How can a small helical protein cover a broad, greasy surface while also accommodating the charges scattered around it? That is the problem posed by this target, a DUF3617 family protein from Rhodobacterales, whose strands and helices present aromatic and aliphatic side chains among acidic and basic ones.

Target sequence: MIRLLCLLASSALGATHLYAQEHNFEVEPGQWRFEDSFNVPGLRIADSRTTTKCLAEDDDVQKSLSEIIRDMTGGRDNDCNVSNMSQLPGSISLDIACQTSEAGFQLQSSGRMRYEYGRTSYSGAMSGSLVLQGQEFPYEGQAFAERIGDC

Starting minibinder, 65 residues: QPSSRALKPFKHFFKFFYIQFILIILYFNGDPDEVEEALKELAEDEDDEEWVEEQLKKFKKRKKK

Predicted starting complex, target first:
């Protein structure tokens, strides 16, 4: 009993500290139901989506947040920047600004995102402003997800 | 830096959000074929593709009045 604790003490000074920092809630692989919504009142846009996806163990293990964002935009001329990132156990918040250019139009977006997660559930929200052709439109979005079983 | 497992729900939420930005461009008279092409490049599976097609149908219906 006590002997095992003593053996780990000296080798664990750095490792236990790093391990304790990584002992956060991490989402569990499996089948997840996602519920997303998006609203831009000034454009009369309100949309929602429910989907089910199998989240596998992982193929993105070593990617940074910036690399993930860049991959999700397809590496296009669209440029998203993250700032003011704050992380607590099971909670992440950040500012994000994007310039999206398609079909001869340019949309500028800025906002703040906050999400909370555990092993089997997730809740997120984002709000900010869109600028399109010199006009500014407030927007908001929400996301909820829950693990519903094995794949 | 958060682990990739903690980032999976963020990937899903951000992807949904980014697709909405592209759809808004269509609302302001973007070329529907170019917007559709861009959305299809971002779709990862059949559910995304079906959802994109549904959104494009909604847009065309609104344009007809």
């Amino acid at each position: 009993m006590i002997r095992l604790l003593c053996l780990l003490a000296s080798s664990a000074l750095g490792a236990t500290h790093l391990y304790a920092q990584e002992h956060n809630f991490e989402v569990e692989p499996g089948q997840w139901r996602f519920e997303d919504s998006f609203n831009v009142p000034g454009l009369r846009i309100a949309d929602s989506r429910t989907t089910t996806k199998c989240l596998a163990e992982d193929d993105d293990v070593q990617k940074s947040l910036s690399e993930i964002i860049r991959d999700m935009t397809g590496g296009r001329d669209n440029d998203c920047n993250v700032s003011n990132m704050s992380q607590l156990p099971g909670s992440i918040s950040l500012d994000i600004a994007c310039q999206t250019s398609e079909a001869g139009f340019q949309l500028q977006s800025s906002g703040r995102m906050r999400y909370e997660y555990g092993r089997t559930s997730y809740s997120g929200a984002m709000s900010g402003s869109l600028v399109l052709q010199g006009q500014e439109f407030p927007y908001e979005g929400q996301a909820f997800a829950e693990r519903i079983g094995d794949c | 830096q958060p682990s990739s497992r903690a980032l999976k729900p963020f990937k899903h939420f951000f992807k949904f959000f980014y697709i909405q930005f592209i759809l808004i461009i269509l609302y302001f008279n973007g070329d529907p074929d170019e917007v559709e092409e861009a959305l299809k490049e971002l779709a990862e599976d059949e559910d995304d593709e079906e959802w994109v097609e549904e959104q494009l149908k909604k847009f065309k219906k609104r344009k007809k009045k």

All structures and outcomes here are computed by a structure prediction model that scores the interface, and none has been confirmed by experiment. Each variant is built from the running best and compared with it.

## Variant 1: A38L

What does a larger aliphatic side chain, A38L, do in the binder's second helix?

Result: The variant is about level by the score, and the starting design remains the running best. Alanine touches target E102, and leucine also reaches target R76. These charged neighbors may offer little reward for extra hydrocarbon.

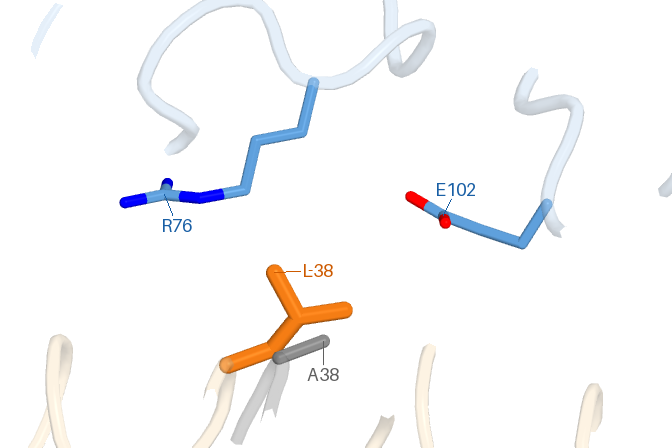
A38L, with the old side chain in gray, the new one in orange and target R76 and E102 in blue. Only one of the repeated predictions is pictured each time, with dashes for its possible hydrogen bonds; a bond that most other predictions lack is treated as absent in the text.

## Variant 2: Q20E

What happens when Q20E turns an amide into an acid in the first helix?

Result: The design is more likely to bind, by the model, and becomes the running best. Glutamine rests on target F38; glutamate keeps that contact and adds target D47. Neighboring acids would normally repel, so the contacts do not explain the gain.

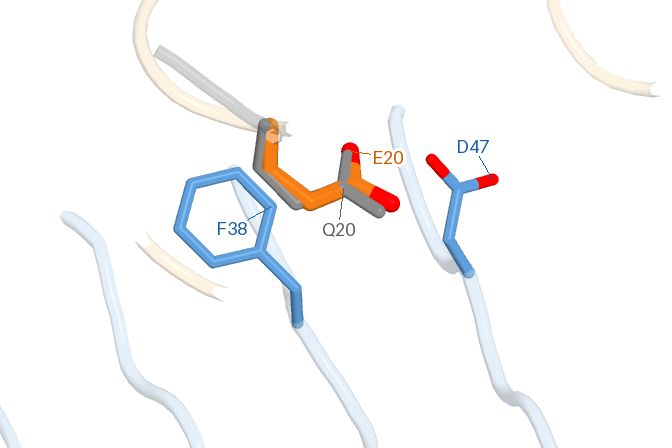
Q20E beside target F38 and D47.

## Variant 3: P2S/F16W/F28I/D45Q

How does P2S/F16W/F28I/D45Q fare, altering two loop residues and two aromatics of the first helix?

Result: It is computed to be strongly unfavorable. Binder F28 lies among target L43, F105, L132 and F137, whereas isoleucine retains only L132. Serine gives up proline's contact with target Q87 and I92, and glutamine loses the salt bridge to target K53. Tryptophan meets the same residues as binder F16. Any of the losses could contribute.

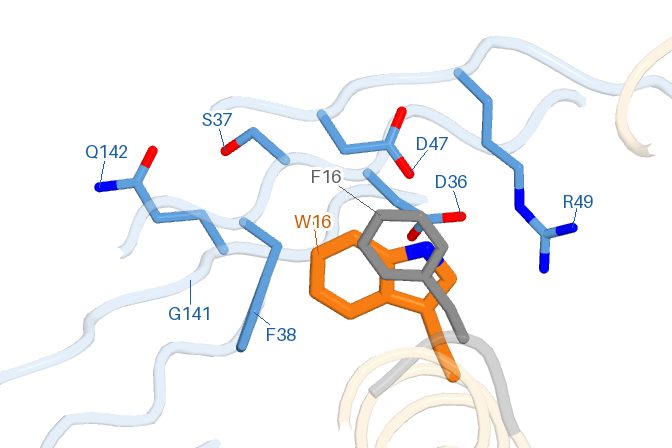
F16W with target D36, S37, F38 and R49 among its neighbors.

## Variant 4: Q1N

Does shortening the binder's first side chain, Q1N, matter?

Result: This variant is inferior by the score and is set aside. Glutamine touches target S64, while asparagine finds no steady partner, perhaps because its reach is shorter.

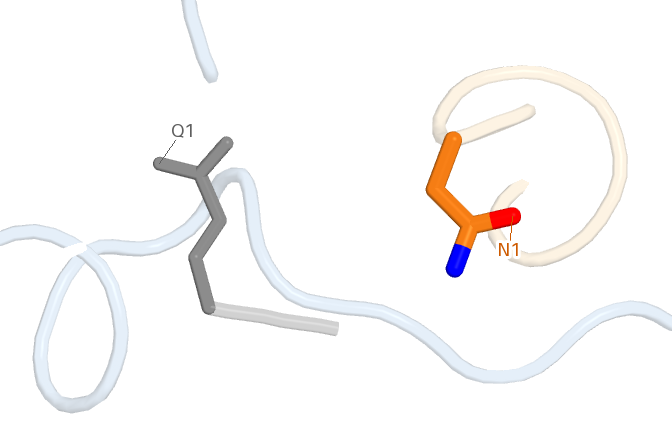
Q1N, with the old binder laid onto the new pose and no target residue near enough to draw.

## Variant 5: E44D

What about shortening an acid, E44D, in the loop between the second and third helices?

Result: By the model, binding is far less likely. Neither acid makes steady contact with the target. Packing shifts along the first helix, where binder F13 loses target G141 and binder F14 trades target T73 for M113, but nothing clearly accounts for so large a drop.

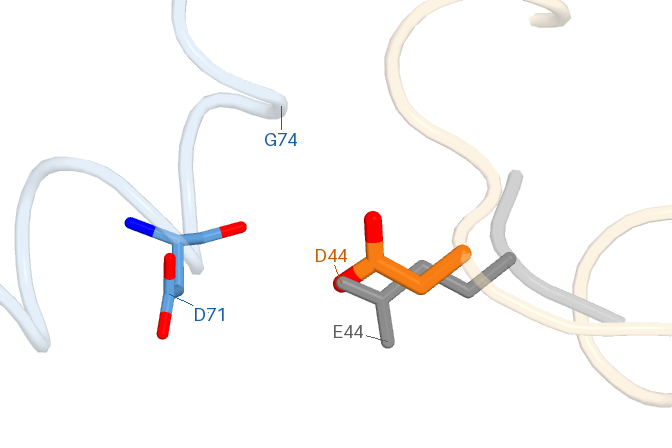
E44D with target D71 and G74.

## Variant 6: W51E

What follows when W51E replaces a ring with an acid in the third helix?

Result: The change is far inferior by the score. Tryptophan lies against target R49, and glutamate keeps that contact while adding a salt bridge. Elsewhere, binder F28 loses target L43 and F137. A broad aromatic face may suit this arginine better than a carboxylate, which must shed water to pair with it.

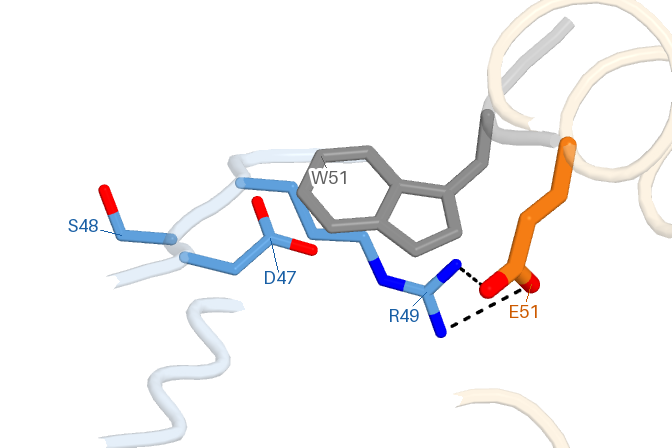
W51E near target D47, S48 and R49.

## Variant 7: K11D/F13N/Y18L/I25K

How does the first helix respond to K11D/F13N/Y18L/I25K?

Result: The set is computed to be unfavorable. Binder F13 covers a patch that includes target M113, G124, M126 and A143; asparagine leaves most of it and hydrogen bonds to target D36 and Y115. Leucine loses tyrosine's hydrogen bond to target N78, lysine gains a salt bridge to target E102, and aspartate stays against target I68 and M72. The new polar contacts may not repay the lost aromatic burial, though no change is isolated.

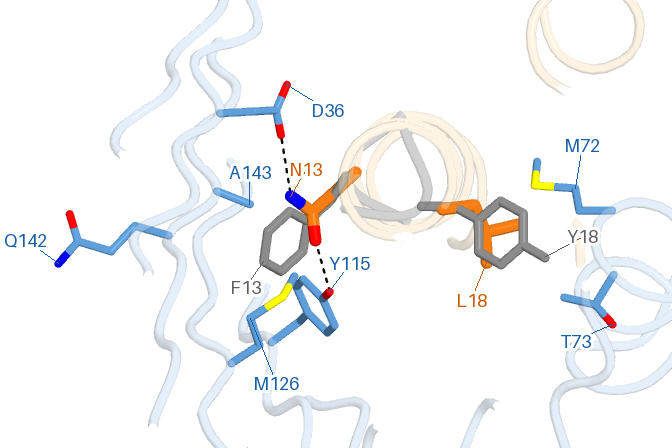
F13N and Y18L with target residues including D36, M72, T73, Y115 and A143.

## Variant 8: Q1N/P2F/P9L/W51Y

What comes of Q1N/P2F/P9L/W51Y, which alters the opening loop and the first and third helices?

Result: The combination is superior by the score, and all four changes enter the running best. At position 9, leucine keeps proline's contacts with target V27 and Y122 and extends to W32 and F34. It plausibly fills this aromatic recess better and makes a more regular helix. Binder F2 retains target Q87 and I92 and forms a backbone hydrogen bond to target Q62, which binder N1 also touches. Tyrosine keeps a ring against target R49. Since Q1N alone is unfavorable, the gain probably depends on its companions, but their shares are unknown.

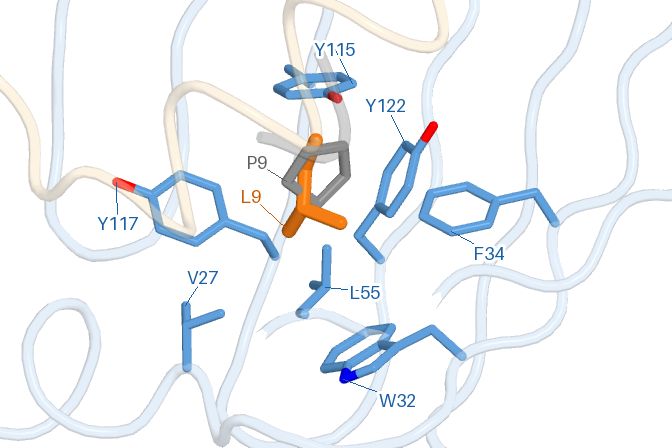
P9L among target V27, W32, F34, L55 and Y122.

## Variant 9: V52I

Does an extra carbon in the third helix, V52I, make a difference?

Result: The change is computed to be about neutral and is not kept. Neither side chain has a lasting contact with the target, which fits the outcome.

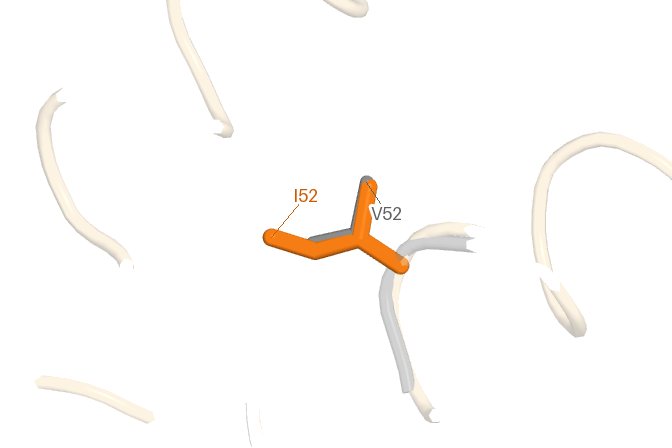
V52I, with no target residue close enough to be shown.

## Variant 10: F17M

What if F17M exchanges a rigid ring for a flexible chain midway along the first helix?

Result: Binding becomes more likely, by the model, and F17M joins the running best. Methionine preserves the contacts with target F38, M126 and Y139 and adds G141. Its flexibility may let it settle closer to the strands. Next door, binder Y18 gains a hydrogen bond to target T100.

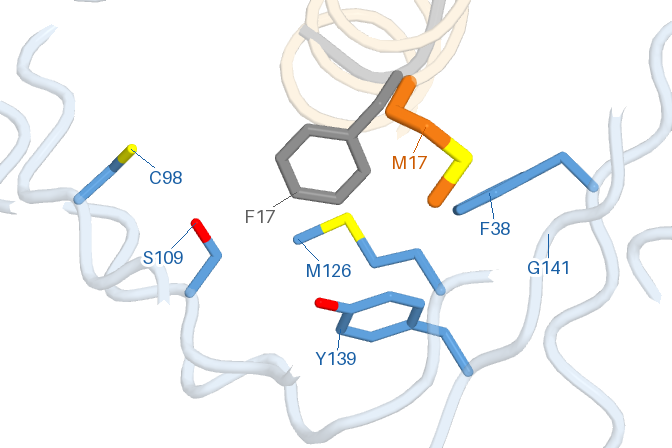
F17M with target F38, M126, Y139 and G141.

## Variant 11: F2K/L9F/F10Y/Y51W

How does redistributing the binder's aromatic rings through F2K/L9F/F10Y/Y51W turn out?

Result: The variant is far inferior by the score. Binder F2 nestles against target L65, Q87, I92 and Y117, while lysine merely grazes target E26. At position 10, tyrosine loses target I69 and M113 and picks up I92. Positions 9 and 51 keep their partners. Removing a hydrophobic anchor and bringing a hydroxyl into greasy surroundings are both plausible costs.

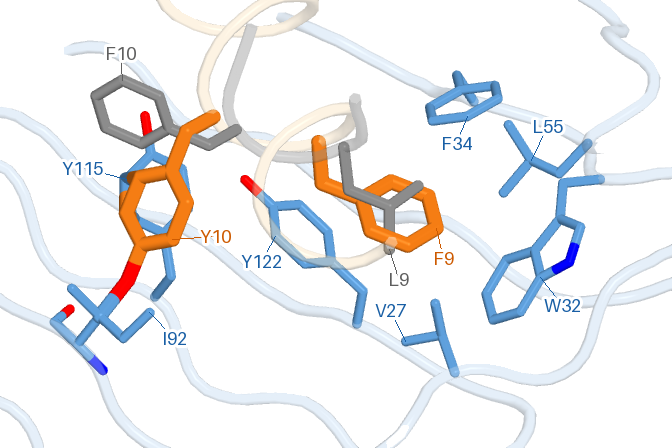
L9F and F10Y with target V27, W32, F34, I92 and Y115.

## Variant 12: F2L/R5L/F16Y/E20Q

What is the effect of F2L/R5L/F16Y/E20Q, spread over the opening loop and first helix?

Result: It is about as likely to bind, by the model, so the running best stands. Binder L2 retains target L65, I92 and Y117. Binder L5 loses arginine's hydrogen bonds and its salt bridge to target E26, but keeps target V27, P29 and L55. Tyrosine adds hydrogen bonds to target D47, and glutamine removes the like charge beside it. Gains and losses may be cancelling.

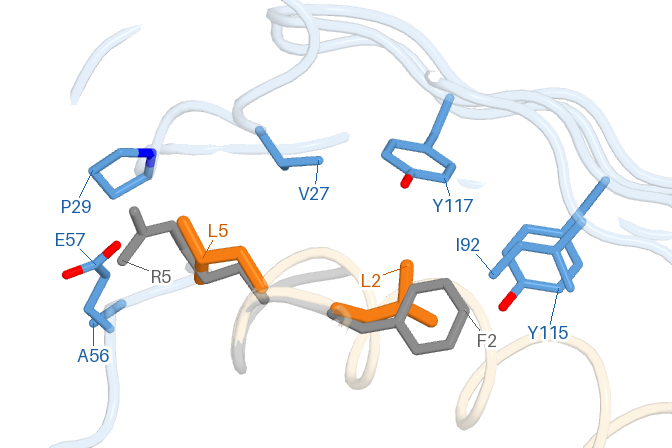
R5L and F2L with target V27, P29, E57, I92 and Y117.

## Variant 13: H12S/E20K/I24V/F28S

What do three smaller side chains and a charge reversal, H12S/E20K/I24V/F28S, do to the first helix?

Result: Together they are computed to be highly unfavorable. Binder S12 lacks histidine's hydrogen bond to target D36 and only brushes target F34. Valine loses target L43, and binder S28 loses target L43 and F137. Lysine does form a salt bridge with target D47, but any benefit appears too small to offset the thinner packing.

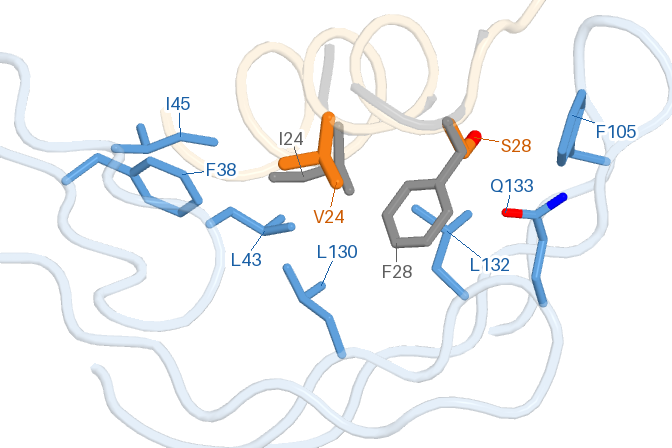
I24V and F28S with target F38, L43, F105, L130 and L132.

## Variant 14: R5M/F10L/F13I/Y18M

How do the nonaromatic, hydrophobic replacements R5M/F10L/F13I/Y18M fare in the first helix?

Result: This design is less likely to bind, by the model. Isoleucine covers less of the strands than binder F13, losing target Y122, A125, M126 and G141, and leucine loses target I69. The methionines give up the salt bridge to target E26 and the hydrogen bond to target T100. The set suggests that size and shape matter as well as greasiness.

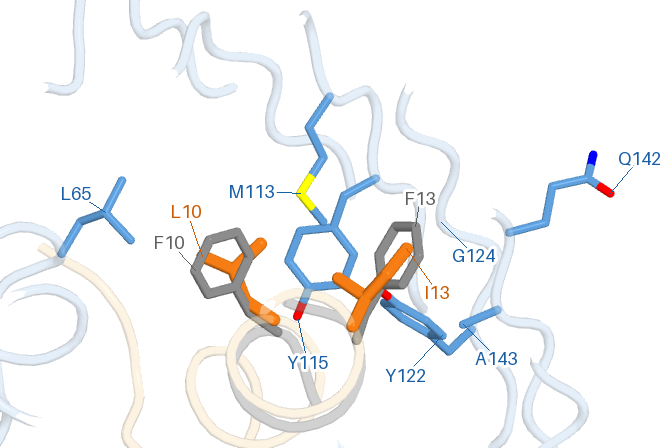
F13I and F10L with target L65, M113, Y115, G124 and A143.

## Variant 15: H12D/E20I/A38I/Y51F

What happens with H12D/E20I/A38I/Y51F, which involves all three helices?

Result: By the score, it is far inferior. Aspartate forms salt bridges with target R49 and K53, but puts a negative charge beside target D36, where histidine makes a hydrogen bond. Binder I20 loses target D47, binder I38 adds target R76, and phenylalanine stays on target R49. Repulsion at position 12 is one possible cause among these changes.

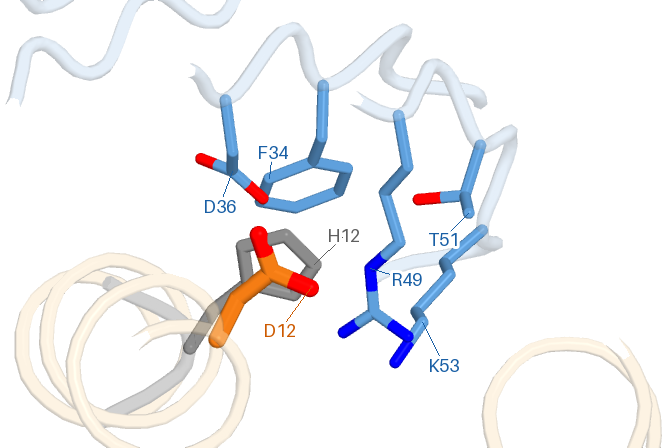
H12D with target F34, D36, R49 and K53.

## Variant 16: R5Y/E20N/D47F/Y51H

Where does R5Y/E20N/D47F/Y51H lead, removing charges from the first and third helices?

Result: The model makes binding much less likely. Tyrosine keeps arginine's packing but not its salt bridge to target E26 or its hydrogen bonds to the target backbone. Binder D47 touches target T51 and K53, whereas phenylalanine finds no stable partner. Binder N20 and H51 each hydrogen bond to target D47, apparently without making up the difference.

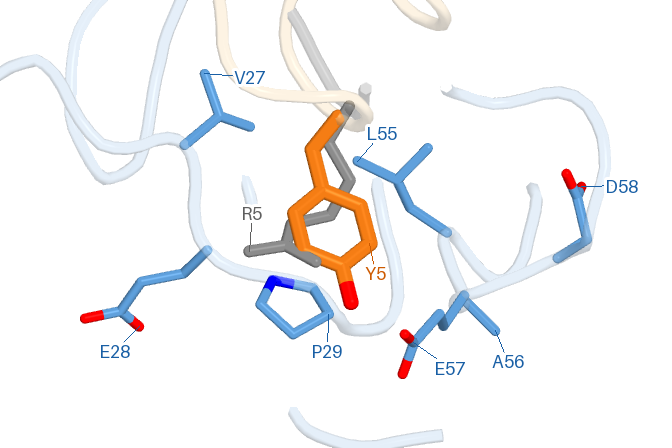
R5Y with target V27, P29, L55, A56 and E57.

## Variant 17: N29G

Does removing a side chain in the loop after the first helix, N29G, have an effect?

Result: The variant is roughly equivalent by the score and is not adopted. Both residues only skim target F105, so there is probably little contact to lose.

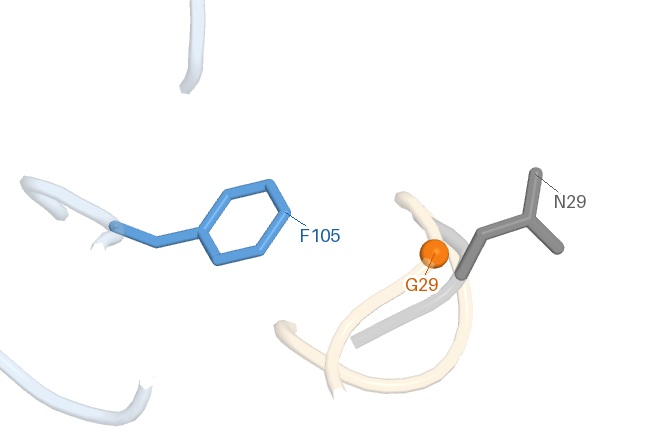
N29G next to target F105.

## The overall best design

The best design is variant 10, carrying Q1N/P2F/P9L/F17M/Q20E/W51Y. It is far more likely to bind than the start, by the model, and its interface is predicted with confidence.

Final sequence: NFSSRALKLFKHFFKFMYIEFILIILYFNGDPDEVEEALKELAEDEDDEEYVEEQLKKFKKRKKK

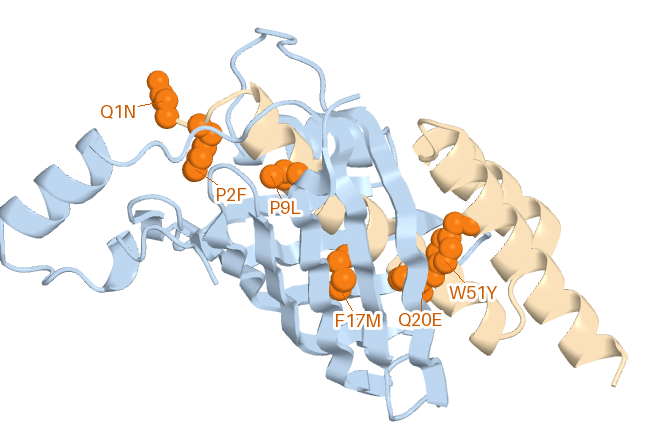
The final complex, with the target in pale blue, the binder in pale orange and side chains that differ from the start as orange spheres.

## What this target wants

The predictions favor a long helix with a broad hydrophobic face. Binder F10 and F14 meet the target's helical side around I69, binder F13 and F21 cover the strands, and binder I24 and F28 reach the cluster around target L43. Flexible methionine is preferred to phenylalanine at binder position 17. On evidence from combined changes, a hydrophobic residue suits position 2 and leucine suits position 9.

Around this face, the favored design pairs binder H12 with target D36, binder Y18 with target T100 and binder R5 with target E26, although leucine at position 5 is tolerated in one combination. Glutamate is preferred to glutamine at binder position 20 for reasons that remain unclear, and tyrosine or tryptophan at position 51 suits target R49.

The predictions disfavor glutamate at binder position 51, aspartate at position 44, and combinations that shrink binder F13 or F28 or make position 2 polar. Trading hydrophobic coverage for new salt bridges or hydrogen bonds is repeatedly computed to be unfavorable.